The starting design was a 72-residue minibinder that lay with its second helix across a largely helical surface of the MMS19 nucleotide excision repair protein from Actinomycetes. All structures were computed, and every effect on binding is a prediction drawn from them rather than a measurement.

Target: MDRHKWTDLGEGGIALSERIMEFISARDPDRVRELFFLIEEAVVPVNGPMRVGAEAVSACLVQGLLSATPSSRREILYLLFQLAGGVVDTPDSNLVHGVRRELELGFPIYGQIAEVGTSDERLQCIDLLSLCARFNKPCLDRATSLMRRIAEVGDREASTVSVELEDLRRDGYIP

Starting binder: SVLEELADEVFDYALDMGFPKWQARALKRLFEYRVQRRIKSLDGEPSEGEEIEIIFEVYLEMKELIEEYKKQ

Co-folded model of the target and the binder:
């Protein structure tokens, strides 16, 4: 949060920062989901380009994984997954580079969740890692290594990792 | 369940319309949320038949939304 000046995003920036802080700390699953869609629309809408503010949101969400509630952690991972999709599918710009950098800083946390998180959190982590693998060679190596370790945890994880590794092969990222 | 089946249909329709996988998942999730919100807005618990009608109505709305998004 502190690394980015929300006031530089205009009057809507303060409201966005307040929504993110509530989202990360919320314990009511219905409120978490409501806030998810408000934040998604603000910075990474399904039908539009990634928007200004996405870098600051990414930084907060990555840090927010450390203080997330049981209700919010998977939802934070899902929103990071959306931001990673935005990075992959948006032409290069300072915005894209900034979001990618913030997502890359989260790799140690994704690894921790992969080892000690719930099954649903691990599955969402696999999806996030699969997109991060497309960022560059170091991310490809780290993400595929983590996914292969997650696949050892259980049958659901193994099945999901198998699908994602095959997608990466099909798309030319791994042999 | 009907909800799971139609959620998968939303995902598949988005893929067929040319959305990347990550966006198709976002649309599937939006569908599930809209169903939940519509049911929550009711005065009391819906019957199984009423719930199925709501799910199907939201499903058709999602297909229209996907078509609208693709025109943009």
């Amino acid at each position: 949060m502190d690394r980015h000046k929300w006031t530089d995003l205009g009057e809507g920036g303060i409201a966005l920062s307040e929504r993110i802080m509530e989202f990360i700390s919320a314990r009511d699953p219905d409120r978490v989901r409501e806030l998810f869609f408000l934040i998604e629309e603000a910075v990474v809408p399904v039908n539009g380009p990634m928007r200004v503010g996405a870098e600051a949101v990414s930084a907060c969400l990555v840090q927010g994984l450390l203080s997330a509630t049981p209700s919010s952690r998977r939802e934070i991972l899902y929103l990071l997954f959306q931001l990673a999709g935005g990075v992959v599918d948006t032409p290069d710009s300072n915005l894209v580079h900034g979001v990618r950098r913030e997502l890359e800083l989260g790799f140690p946390i994704y690894g921790q969740i992969a080892e000690v998180g719930t099954s649903d959190e691990r599955l969402q982590c696999i999806d996030l890692l699969s997109l991060c693998a497309r960022f560059n060679k170091p991310c490809l190596d780290r993400a595929t290594s983590l996914m292969r370790r997650i696949a050892e945890v259980g049958d659901r994880e193994a099945s999901t990792v198998s699908v994602e590794l095959e997608d990466l092969r099909r798309d030319g990222y791994i042999p | 369940s009907v909800l799971e089946e139609l959620a998968d249909e939303v995902f598949d329709y988005a893929l067929d319309m040319g959305f990347p996988k990550w966006q198709a998942r976002a649309l599937k999730r939006l569908f599930e949320y809209r169903v939940q919100r519509r049911i929550k807005s009711l005065d009391g618990e819906p019957s199984e038949g009423e719930e199925i009608e709501i799910i199907f109505e939201v499903y058709l709305e999602m297909k229209e939304l996907i078509e609208e998004y693709k025109k943009q």

At one end of this helix, binder Lys21 formed salt bridges with target Glu164 and Asp167; at the other, binder Lys40 paired with target Asp30. The middle crossed the target's aromatic Phe37, Tyr78 and Phe81. Each mutant was built on, and compared with, the best design so far, called the template.

R29H/L30F altered binder Arg29, which paired with target Glu75 but lay near the like-charged Arg33 and Arg74, and binder Leu30, which touched target Phe37. Swapping in the pair gave a weaker predicted binder. His29 hydrogen-bonded to Glu75 and Phe30 still met Phe37, so losing the salt bridge may have cost more than relieving the repulsion gained.

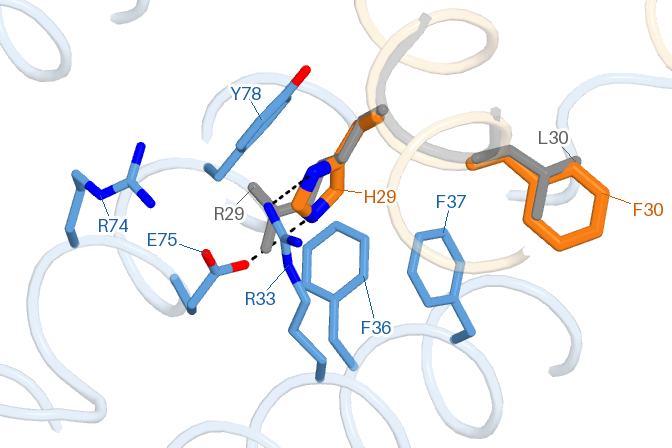
R29H/L30F near target Phe37, Glu75 and Tyr78, with old side chains in gray, new ones in orange and target residues in blue. Dashes in these pictures mark polar contacts in a single prediction; the discussion ignores those that don't recur across predictions.

R25N/A26E/K40L removed the binder's salt bridges from Arg25 to target Asp127 and from Lys40 to target Asp30, and replaced Ala26, whose backbone bonded to target Tyr78. Predicted affinity stood far below the template's. No reliable complex emerged. Besides the lost ion pairs, placing a carboxylate near target Glu40 may have hurt.

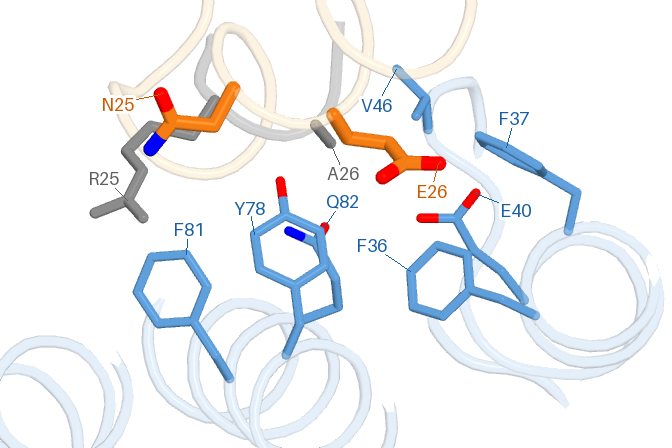
R25N and A26E near target Phe37, Glu40, Tyr78 and Phe81.

In W22Q/Q36R, the outgoing Trp22 had covered target Val44, Phe81, Gln82, Gly85 and Gly86 and hydrogen-bonded to Asp89, while Gln36 had bonded to target Asp30 and Arg33. Our calculations indicated that the mutations strongly disfavored complex formation. The binder could not be placed with confidence. Glutamine probably covered the glycine-rich surface poorly, and the new arginine may have repelled Arg33.

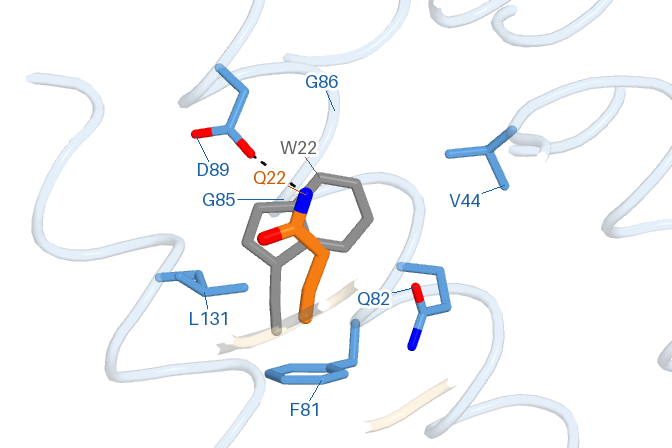
W22Q beside target Phe81, Gly85, Gly86 and Asp89.

A26G/Y33K took away the methyl group of binder Ala26, near target Tyr78, and the ring of binder Tyr33, which rested on target Arg33, Glu34 and Phe37. The binder ended up much weaker in the prediction, with no dependable pose. Glycine tends to destabilize helices, and lysine offers no flat face for packing, so either could have been responsible.

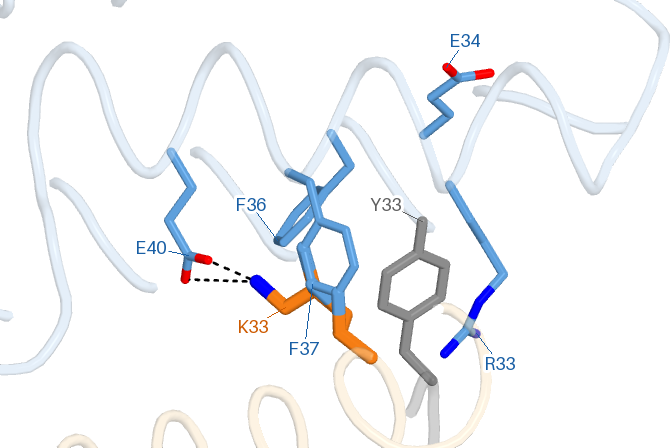
Y33K beside target Arg33, Glu34 and Phe37.

A26Y/L30Y enlarged binder Ala26, which had engaged target Tyr78 only through its backbone, and Leu30, which lay against target Phe37. Computed affinity rose above the template's, and this mutant became the template. Tyr26 reached target Phe36, Phe37, Glu40, Val46 and Gln82, while Tyr30 stayed on Phe37. Filling unused space at position 26 was the likeliest benefit, although the mutations were not tested separately.

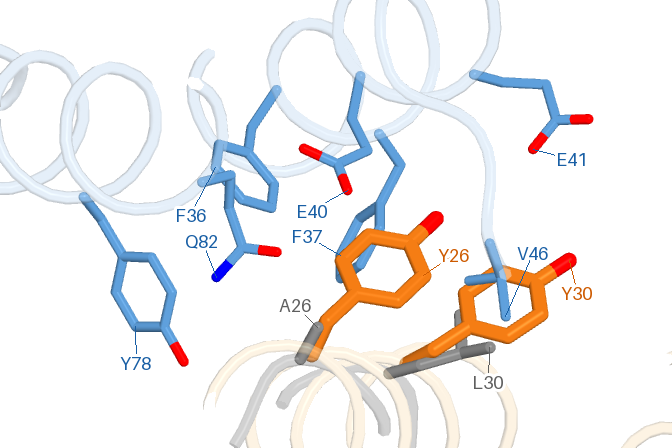
A26Y/L30Y near target Phe36, Phe37, Glu40 and Val46.

W22F/Q23M/R29L changed the binder's Trp22, bonded to target Asp89; Gln23, resting on target Val46; and Arg29, paired with target Glu75. The calculations indicated that complex formation was strongly disfavored. Phe22 covered less of the target, Met23 stayed on Val46, and Leu29 lay among target Arg33, Phe36, Phe37 and Tyr78. The bonds to Asp89 and Glu75 both vanished, suggesting that nonpolar packing could not replace them.

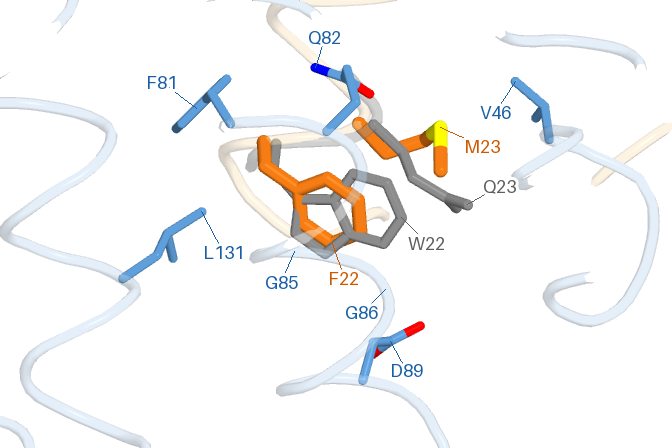
W22F and Q23M near target Val46, Phe81 and Asp89.

Y30H/Y33R/R37M replaced the binder's Tyr30 and Tyr33, both lying on target Phe37, and its Arg37, which only grazed target Glu34. With these swapped in, the modelled binder was much weaker and found no convincing pose. Lost packing around Phe37 was a plausible cause, perhaps compounded by a positive charge facing target Arg33.

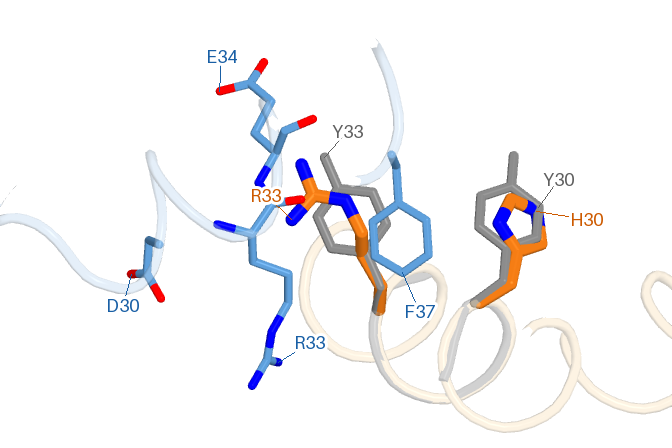
Y30H and Y33R overlaid on the template's pose, near target Arg33, Glu34 and Phe37.

W22H/R25S/R29Y exchanged binder Trp22, spread over target Phe81 and Gly85, along with Arg25 and Arg29, salt-bridged to target Asp127 and Glu75. Predicted affinity stood above the template's, and all three mutations were carried forward. His22 kept the hydrogen bond to target Asp89, and Ser25 bonded to target Tyr78. Tyr29 lay against target Phe36, Phe37 and Tyr78 and bonded to Arg33 and Glu75. A large neutral ring with a polar tip probably suited this mixed surface, though its share of the gain was not isolated.

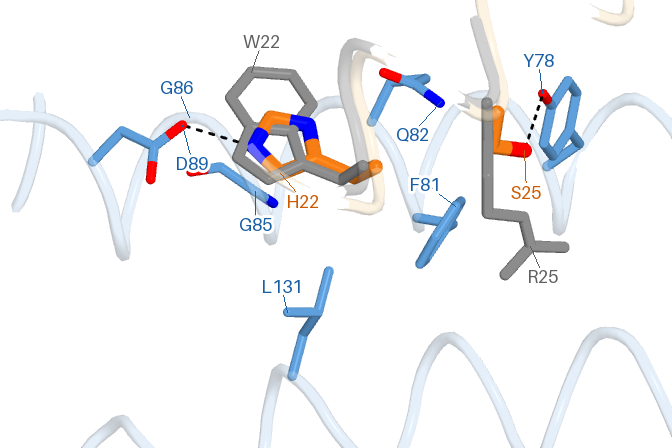
W22H and R25S near target Tyr78, Phe81 and Asp89.

F19W/H22Y/Q23M involved binder Phe19 and Gln23, both touching target Val46, and His22, bonded to target Asp89. Our calculations indicated that the set disfavored complex formation. Trp19 and Met23 stayed on Val46, while Tyr22 kept the Asp89 bond, added one to the backbone of target Gly85 and reached target Leu131. These richer contacts did not explain the decline.

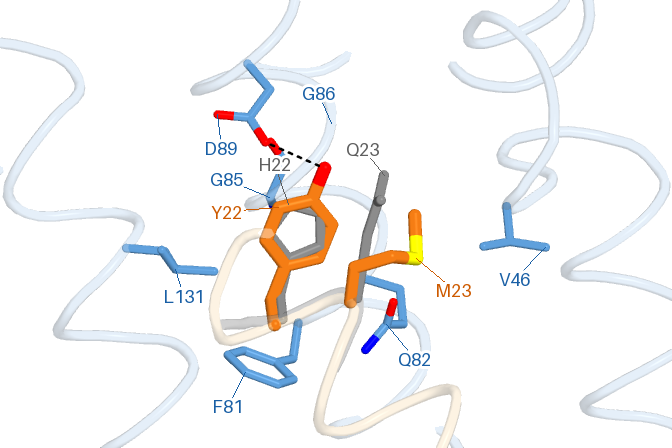
H22Y and Q23M near target Val46, Gly85, Asp89 and Leu131.

Y26L/Y30F removed the hydroxyl groups of binder Tyr26, hydrogen-bonded to target Glu40, and Tyr30, which sat on target Phe37. The mutant was predicted to bind about as well as the template, which was retained. Leu26 touched target Phe36, Glu40, Val46 and Gln82, and Phe30 remained on Phe37. Hydrophobic bulk apparently mattered more here than either hydroxyl.

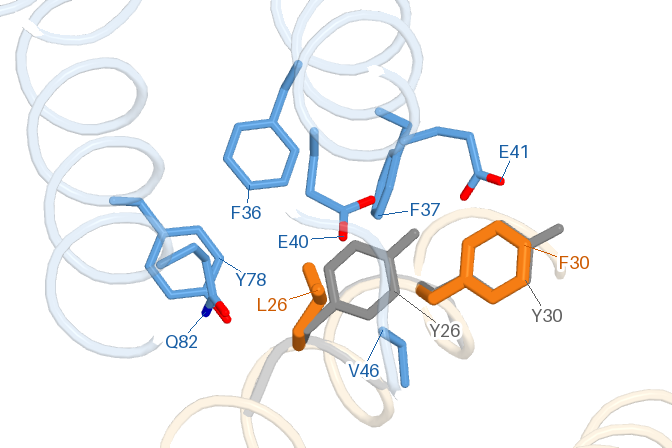
Y26L/Y30F near target Phe36, Phe37, Glu40 and Val46.

Q23M/Y33A/K40R altered binder Gln23 on target Val46, Tyr33 on target Arg33, Glu34 and Phe37, and Lys40 opposite target Asp30. Computed affinity fell far below the template's. Met23 kept its contact, and Arg40 preserved the salt bridge but sat near the like-charged Arg33. Ala33 no longer reached Glu34, and the missing ring was a likely contributor.

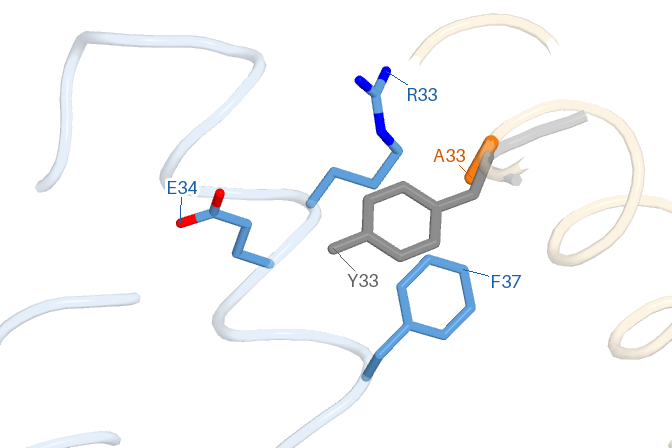
Y33A beside target Arg33, Glu34 and Phe37.

Y30Q/Y33L/Y69F replaced binder Tyr30 and Tyr33, flanking target Phe37, and Tyr69, which rested on target Val46 and Asn47 from the third helix. In the calculations, this strongly disfavored complex formation. Phe69 held its place and Gln30 and Leu33 still met Phe37, but contact with target Glu34 was lost, as were hydrogen bonds elsewhere to target Arg33 and Asp89. Removing both rings may have shifted the whole helix.

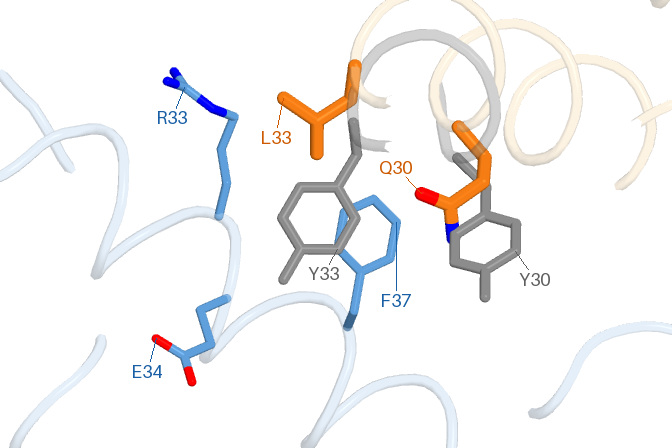
Y30Q and Y33L beside target Arg33, Glu34 and Phe37.

S25E/Y29Q changed binder Ser25, bonded to target Tyr78, and Tyr29, which lay on the target's aromatic patch and bonded to Arg33 and Glu75. The substitutions left a much weaker predicted binder that could not be positioned reliably. Glutamine probably could not match the ring's packing, and glutamate may have been too long to bond as serine had.

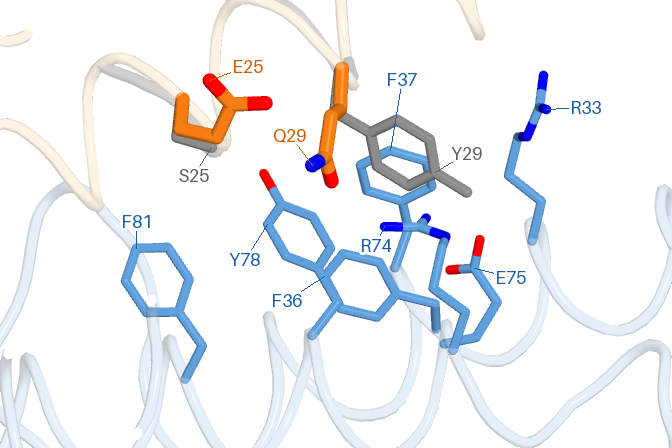
S25E/Y29Q overlaid on the template's pose, near target Phe37, Glu75 and Tyr78.

S25D/Y33F again varied binder Ser25, next to target Tyr78, together with Tyr33, on target Arg33, Glu34 and Phe37. Predicted affinity stood roughly level with the template's, so neither mutation was kept. Asp25 retained the bonds to Tyr78, and Phe33 reproduced the tyrosine's packing. A short polar group and a plain ring therefore seemed sufficient.

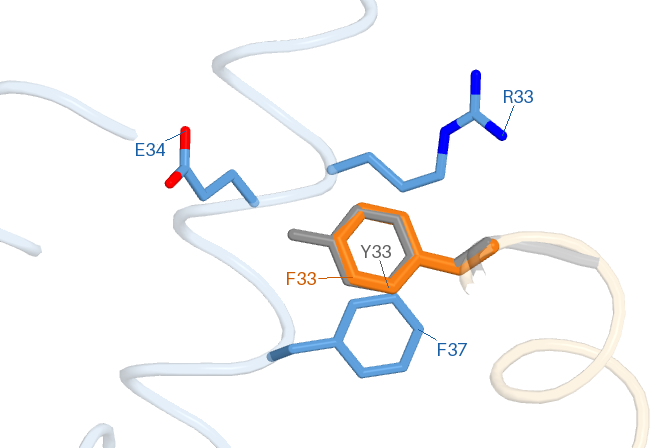
Y33F beside target Arg33, Glu34 and Phe37.

Q36S/F56N shortened binder Gln36, bonded to target Asp30 and Arg33, and replaced Phe56, a third-helix residue with no persistent target contact. Our calculations indicated that the pair favored complex formation, and it was adopted. Ser36 bonded only to Arg33, binder Tyr29 lost its bond to that residue, and binder Lys40 now lay near its like charge. The contacts did not account for the gain.

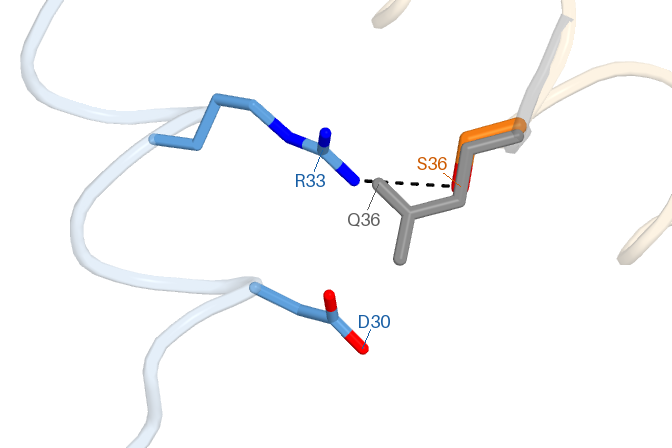
Q36S beside target Asp30 and Arg33.

The best design overall carried W22H/R25S/A26Y/R29Y/L30Y/Q36S/F56N. It had a confidently modelled interface and was predicted to bind far better than the starting design.

Final binder: SVLEELADEVFDYALDMGFPKHQASYLKYYFEYRVSRRIKSLDGEPSEGEEIEIINEVYLEMKELIEEYKKQ

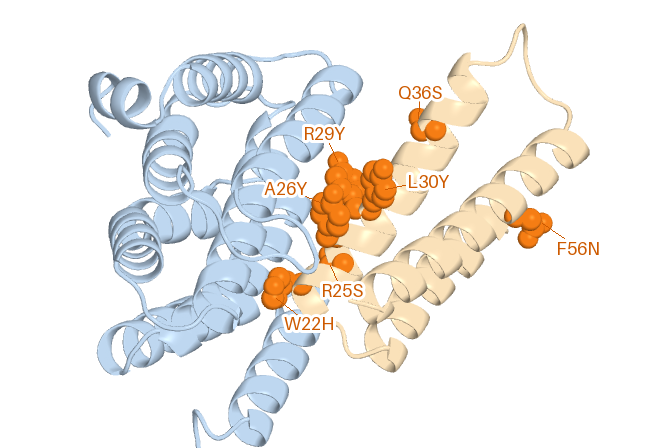
The final complex, with the target in pale blue, the binder in pale orange and side chains that differ from the start as orange spheres.

Because mutations were always combined, the preferences at single positions remained inferences. The predictions favored a helix presenting large, uncharged side chains around target Phe37: tyrosine or leucine at binder position 26, and tyrosine or phenylalanine at 30 and 33. Position 29 did best with tyrosine, which could both pack and bond to target Glu75. Toward the ends of the helix, they favored histidine at 22 to reach target Asp89, a short polar residue such as serine or aspartate at 25 for target Tyr78, and serine at 36 near target Arg33. Binder Lys21 and Lys40 supplied the flanking salt bridges, while Phe19, Gln23 and Tyr69 covered target Val46.

The predictions argued against removing the ring at 33, placing glycine or glutamate at 26, and leaving target Asp89 or Glu75 without a polar partner. Every mutant that introduced methionine at 23 or a new positive charge near target Arg33 also scored below its template, though neither change was tested alone.